# Tuning a helical minibinder against a MoaD/ThiS family protein

The target is a MoaD/ThiS family protein from Cyanophyceae: MAVKVLVPTPLQQFTKNKATVECSASNVGDLIESLEASFPGIKARLCDEEGAPRRFLNFYVNSEDIRFLDGTKTPLKDGDEVSIVPAVAGG

The starting design is an 86-residue minibinder: SIQELLSIIQFKIGEFMEKNNLMDDKIDNLPKEIFEIARNSRKIALKLAKRVEEIIKKGKVSKKEFIKFLRELLKELKKEKKKENQ

Modelled complex:
Amino acid sequence: MAVKVLVPTPLQQFTKNKATVECSASNVGDLIESLEASFPGIKARLCDEEGAPRRFLNFYVNSEDIRFLDGTKTPLKDGDEVSIVPAVAGG
Amino acid sequence: SIQELLSIIQFKIGEFMEKNNLMDDKIDNLPKEIFEIARNSRKIALKLAKRVEEIIKKGKVSKKEFIKFLRELLKELKKEKKKENQ
Repeated sequence: MAVKVLVPTPLQQFTKNKATVECSASNVGDLIESLEASFPGIKARLCDEEGAPRRFLNFYVNSEDIRFLDGTKTPLKDGDEVSIVPAVAGG
Repeated sequence: SIQELLSIIQFKIGEFMEKNNLMDDKIDNLPKEIFEIARNSRKIALKLAKRVEEIIKKGKVSKKEFIKFLRELLKELKKEKKKENQ
């Protein structure tokens, strides 16, 4: 299963300067784990110590904020696009 | 690009705000206004980057100090934008 991940500029240092990477994952939580396995260190920048996504990062699945879906349990399927966007203002 | 620079700035200040327990709704509009001013001007975005680096270097700041910083920053950026429009 291939999911396309749009990586924000400040995290591209972890993805070998790639703005887009492909990962296998059944949900957003699994996607974060898959990203960490491929790019060690990235999870610490995506999540707090309890494993929850950082409050200043928005995660979108096909342009829909996962806060309006199932959060990290939001399911993913082949061809889905996940974007990670820094945003300090609620939006 | 301006977009890439602003993404970096947002990430850095977001980490700073989270670390300093500054993520609350009383200041949400100030960051939004600041980034809106900067989105179409590389010069303003670079000035924003410098000011953000300066506050990060202070380390720990109180909520009152951070709100004052944001208000002063917004005023500075509005002045700079006005000069660009002349």

The site on the target includes a patch around T9, P10 and L11, the arginines R45, R54 and R55, nearby F56 and L57, and the tail from P86 to G90. The binder meets it with its first two helices and the loop between them. Every structure and effect described here is computed, with no laboratory measurement behind it. Each step is compared with the working design, the best one so far.

## The first helix and its neighbours

What happens when E15T, E18M and K32R are made together? They are predicted to impair binding severely. In the first helix, E15 forms a salt bridge with target R45 and E18 with R54, and both lie against F56, while K32 in the second helix touches target A89. The variant has no reliable placement on the target. Losing both negative charges is a plausible cause, though the mutations cannot be separated.

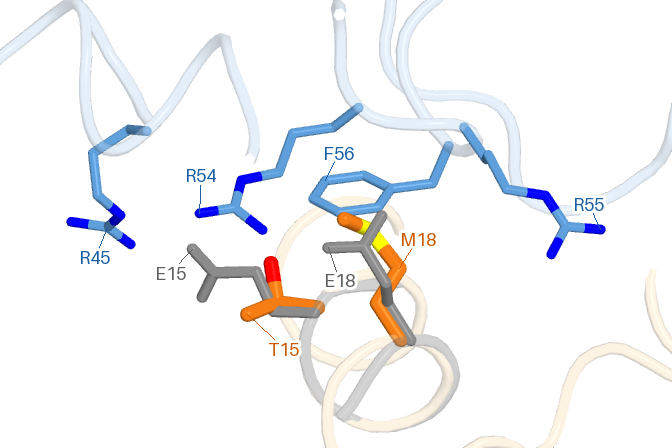
E18M and E15T are laid onto the earlier pose near target R45, R54, R55 and F56, with old side chains gray, new ones orange and target residues blue. These views use one predicted model apiece and draw its polar contacts as dashes; the text goes by what most predictions agree on, which may be fewer bonds.

How does I8A fare on its own? It is predicted to be deleterious. Binder I8 rests on target T9 and P10, whereas alanine only grazes P10, and E18 picks up some packing against target R54. A lone methyl group may be too small for this spot.

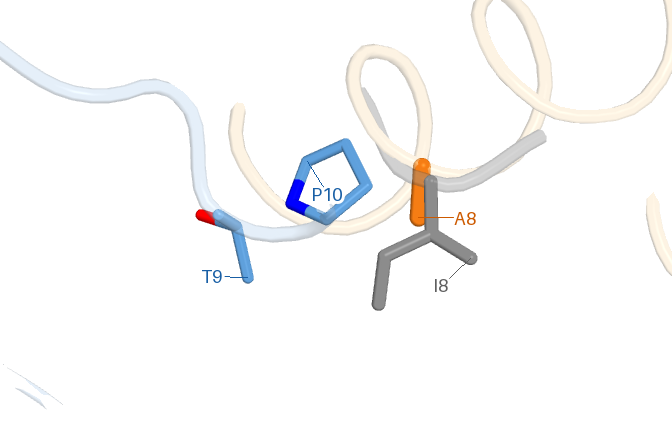
I8A is shown beside target T9 and P10.

What about F11Y, G14V and E15F? The predicted effect is strongly deleterious. Binder F11 sits among target P10, L11, R45, F56, L57 and P86, and G14 just brushes F56 and V88. No dependable pose emerges for the variant. A hydroxyl in a largely nonpolar pocket, added bulk at position 14 and the loss of E15's charge could each contribute.

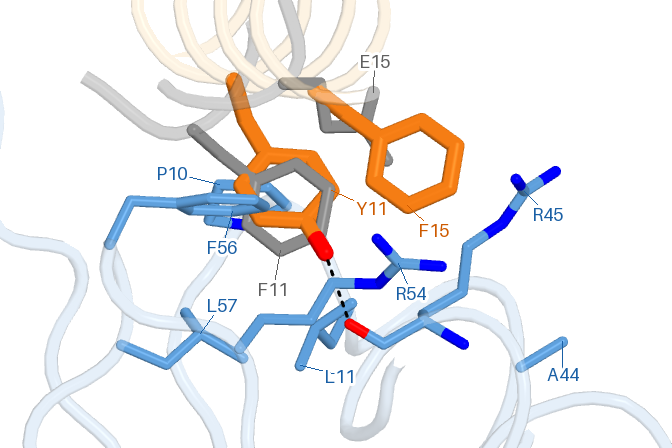
F11Y and E15F are shown with target residues including P10, L11, R45, F56 and L57.

How does the binder respond to E15K with K32N? The pair is predicted to impair binding greatly, and the complex becomes uncertain. Lysine puts a positive charge where E15 paired with target R45, while asparagine shortens the side chain that touched A89. Repulsion is a reasonable suspect, but K32N may share the blame.

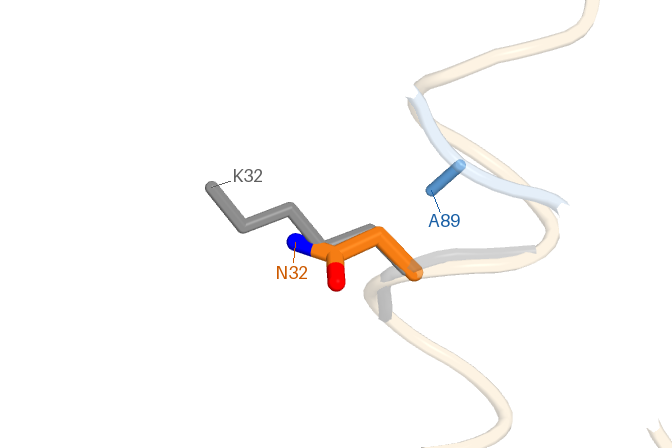
K32N is laid onto the earlier pose next to target A89.

What do two serines, E4S and E18S, do? They are predicted to be highly deleterious, leaving the binder without a clear position. E4 lay against target T9, and E18 paired with R54, hydrogen bonded to the backbone of R55 and packed on F56. Serine is short and uncharged, so it probably cannot take over these roles.

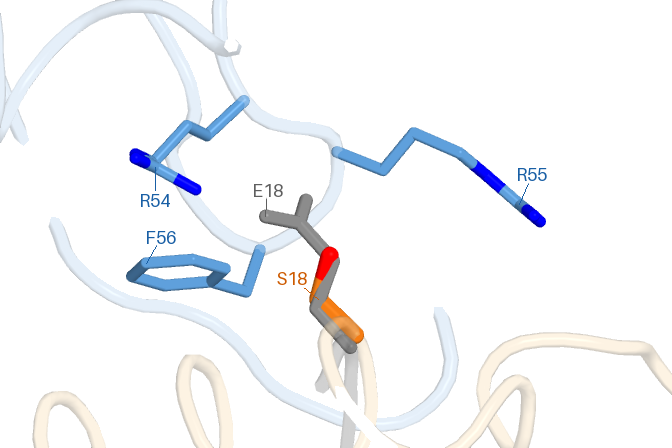
E18S is shown near target R54, R55 and F56.

What follows from Q10W, E15D and E18D? Predicted binding is sharply impaired, and no trustworthy pose remains. Binder Q10 lay on target P86 and hydrogen bonded to the backbone of V88, an arrangement that bulky tryptophan may not reproduce. The aspartates keep their charge but have less reach toward target R45 and R54.

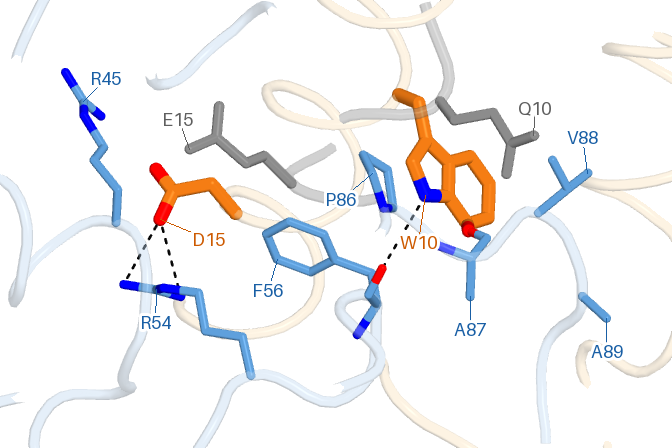
Q10W and E15D are shown with target residues including R45, F56, P86 and V88.

How do G14V, M23L and F35M work together? The combination is predicted to be very deleterious. Loop residue M23 rested on target R55 and F56, with a backbone hydrogen bond to R55, and F35 in the second helix touched V88. The variant cannot be placed with confidence. Valine may crowd target F56 and V88 where G14 left room, though this step does not isolate it.

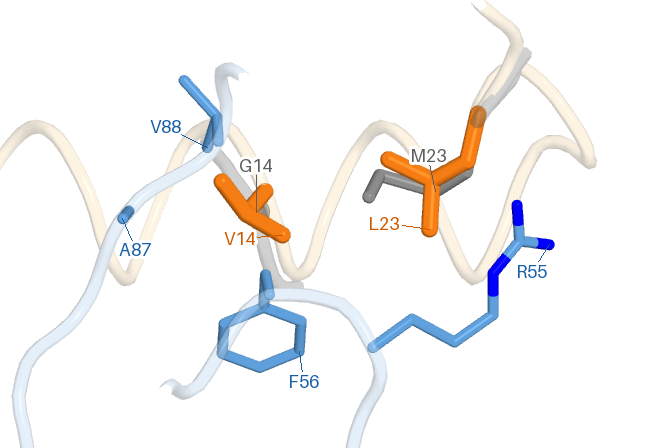
M23L and G14V are laid onto the earlier pose near target R55, F56, A87 and V88.

What is the effect of I13V with E15P? They are predicted to impair binding. V13 still touches target V88 and P15 still touches F56, but the salt bridge to R45 is gone. Binder I8 leaves target T9 and P10, and F11 leaves R45. New contacts form from binder S7, Q10 and F11 to target P10, V88 and P8, respectively. Proline tends to distort helices, which could explain the reshuffling.

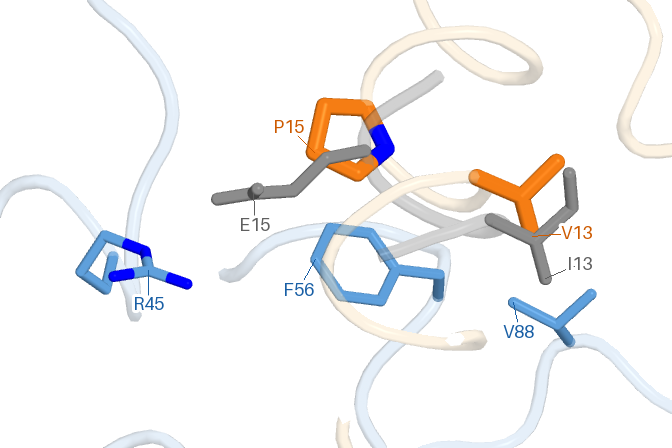
E15P and I13V are shown with target R45, F56 and V88.

Does S7G make a difference? It is predicted to be strongly deleterious. Binder S7 only skims target P8, T9, P10 and P86, and glycine still skims P10 and P86. The contacts do not explain so large an effect, although glycine might loosen the helix.

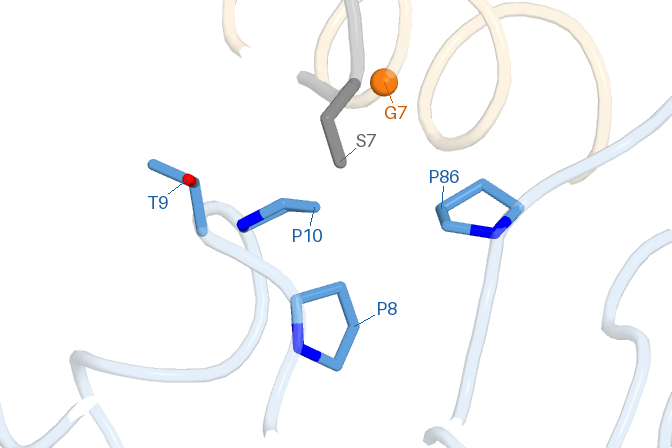
S7G is shown near target P8, T9, P10 and P86.

## The edges of the site and the connecting loop

What do E4D and D28R bring? Together they are predicted to improve binding, and both enter the working design. D4 keeps the packing on target T9 and adds a hydrogen bond to it. In the second helix, D28 hardly reached target A89 and G90, whereas R28 lies against both and hydrogen bonds to the backbone of V88, despite approaching the positive R55. Either mutation could be responsible.

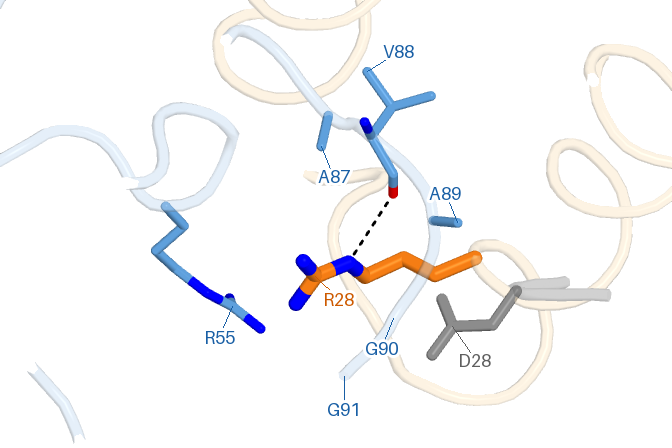
D28R is shown beside target R55 and the tail from A87 to G91.

What happens with S7I, E18W and M23W? They are predicted to impair binding heavily, with no convincing pose left. Tryptophan at position 18 cannot form E18's salt bridge to target R54. All three side chains also grow, so crowding is possible near target P10 and around R55 and F56, where M23 sat.

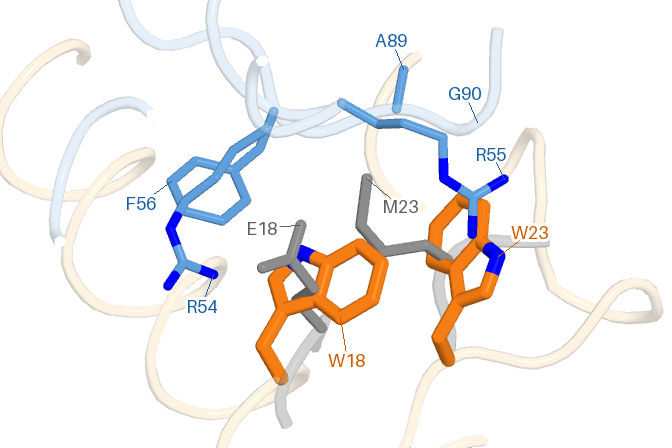
E18W and M23W are shown with target R54, R55, F56, A89 and G90.

And S7L, G14W and M23D? This set is predicted to be severely deleterious, and its placement is unresolved. Large side chains replace the small S7 and G14, which made only glancing contact with the target. Aspartate also removes the nonpolar surface that M23 offered to target F56, so there are several possible causes.

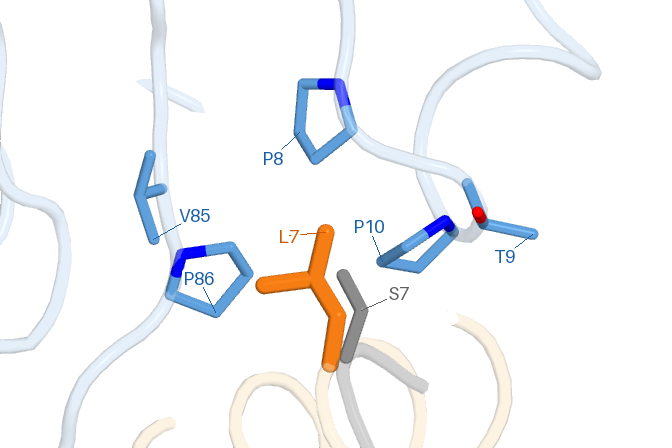
S7L is laid onto the earlier pose near target P8, T9, P10, V85 and P86.

How much does R28G change? It is predicted to be neutral, and the working design keeps R28. Glycine has no lasting contact with the target, giving up the hydrogen bond to V88 and the packing on A89 and G90, but also the close approach to R55's like charge. These effects may cancel. The earlier gain may therefore owe more to D4, or to removing D28, than to arginine itself.

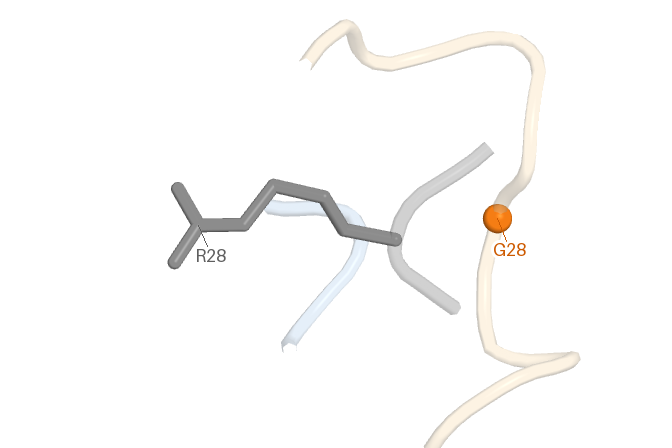
R28G is shown with the old binder laid onto the new pose, and no target residue is near enough to be drawn.

Where do I8H, E18D and R28S lead? Their predicted effect is strongly deleterious. Binder H8 still lies on target T9 and P10, D18 keeps the salt bridge to R54 and the contact with F56, and S28 merely grazes A89. The contacts leave the drop unexplained. Since glycine was tolerated at position 28, suspicion falls more on the other two mutations.

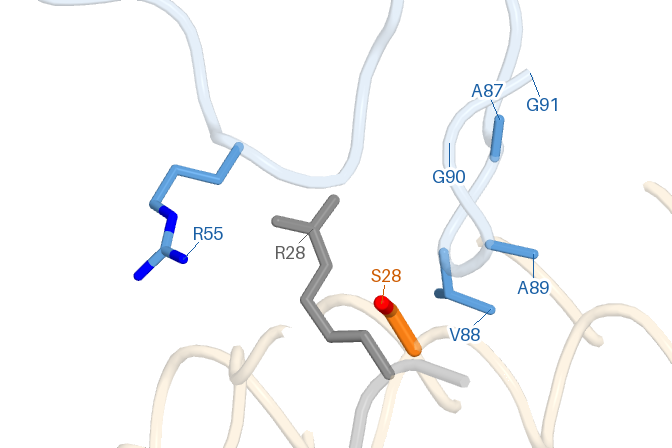
R28S is shown near target R55 and the tail from A87 to G91.

## Around target V88, F56 and T9

What does I13L do? It is predicted to be beneficial and joins the working design. Both side chains pack against target V88, so no new partner accounts for the gain. Leucine may fit the valine more comfortably, and it generally favors helices more than isoleucine does.

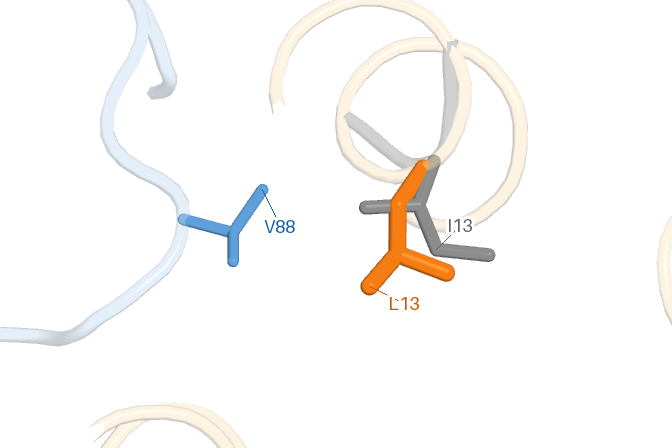
I13L is shown against target V88.

How does D4Y turn out? It is predicted to impair binding drastically, and the pose is no longer well defined. D4 both touched target T9 and hydrogen bonded to it. Because glutamate also supported a complex, the position seems to suit an acidic side chain better than a large aromatic ring.

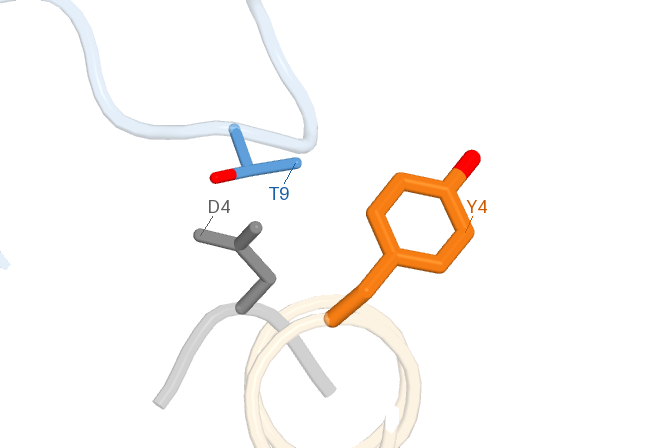
D4Y is shown next to target T9.

What comes of M23F, P31L and F35I? The trio is predicted to improve binding and is carried forward. F23 packs on target R55 and F56 without M23's backbone hydrogen bond, L31 takes over the contact with V88, and I35 has no stable contact with the target. Q10 gains packing on V88, while R28 loses its backbone hydrogen bonds to the target and its closeness to R55. Aromatic packing in the loop or removing proline from the second helix could help, but neither is isolated.

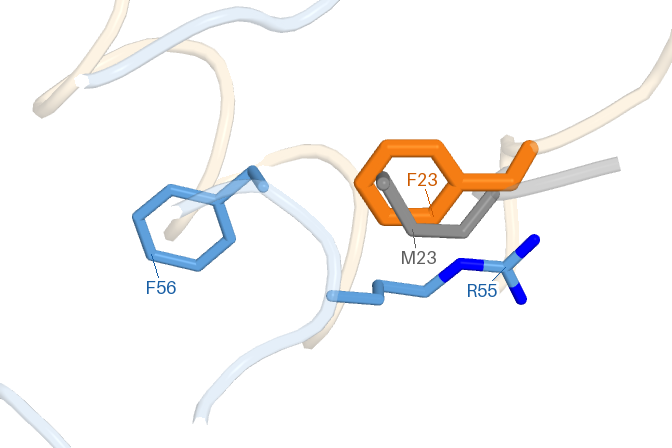
M23F is shown beside target R55 and F56.

What about I8T? It is predicted to be neutral, so I8 stays. Threonine only brushes target T9 and P10, where isoleucine packed against them. Lighter contact alone therefore does not explain the alanine result, and the branched shape that threonine shares with isoleucine may matter.

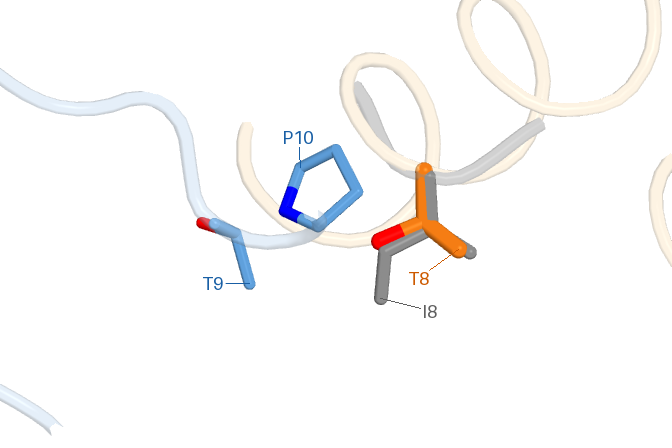
I8T is shown near target T9 and P10.

## What this target wants

The best design overall carries E4D, I13L, M23F, D28R, P31L and F35I, and is predicted to bind far better than the start, with a confidently modelled interface: SIQDLLSIIQFKLGEFMEKNNLFDDKIRNLLKEIIEIARNSRKIALKLAKRVEEIIKKGKVSKKEFIKFLRELLKELKKEKKKENQ

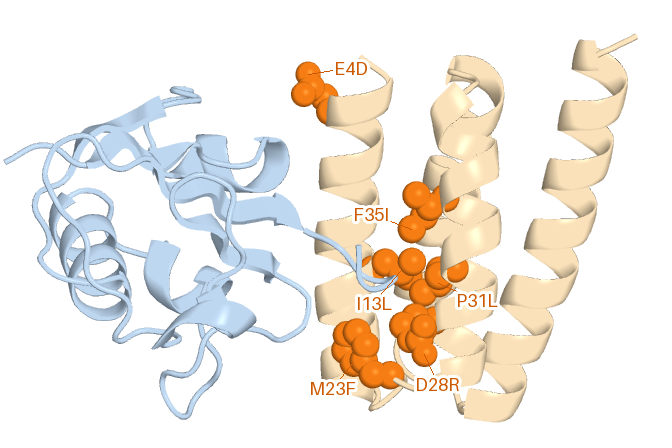
The final complex has the target in pale blue and the binder in pale orange, with side chains that differ from the start as orange spheres.

The predictions favor a first helix that sets F11 into the pocket around target P10, L11, F56 and L57, with E15 and E18 facing target R45 and R54. Every step altering one of these three binder residues fared worse, although each included other mutations.

Target V88 is best served by nonpolar neighbours, here L13, M17 and L31, while Q10 hydrogen bonds to its backbone. The favored loop lays F23 against target R55 and F56. Near target T9, the models prefer an acidic residue at position 4 and isoleucine or threonine at position 8. Position 28 accepts either arginine or glycine.

The clearest things to avoid, by these predictions, are tyrosine at position 4, glycine at 7 and alanine at 8. On weaker evidence from combined mutations, they also argue against bulk at positions 7 and 14, proline in the first helix, and replacing either arginine-facing glutamate.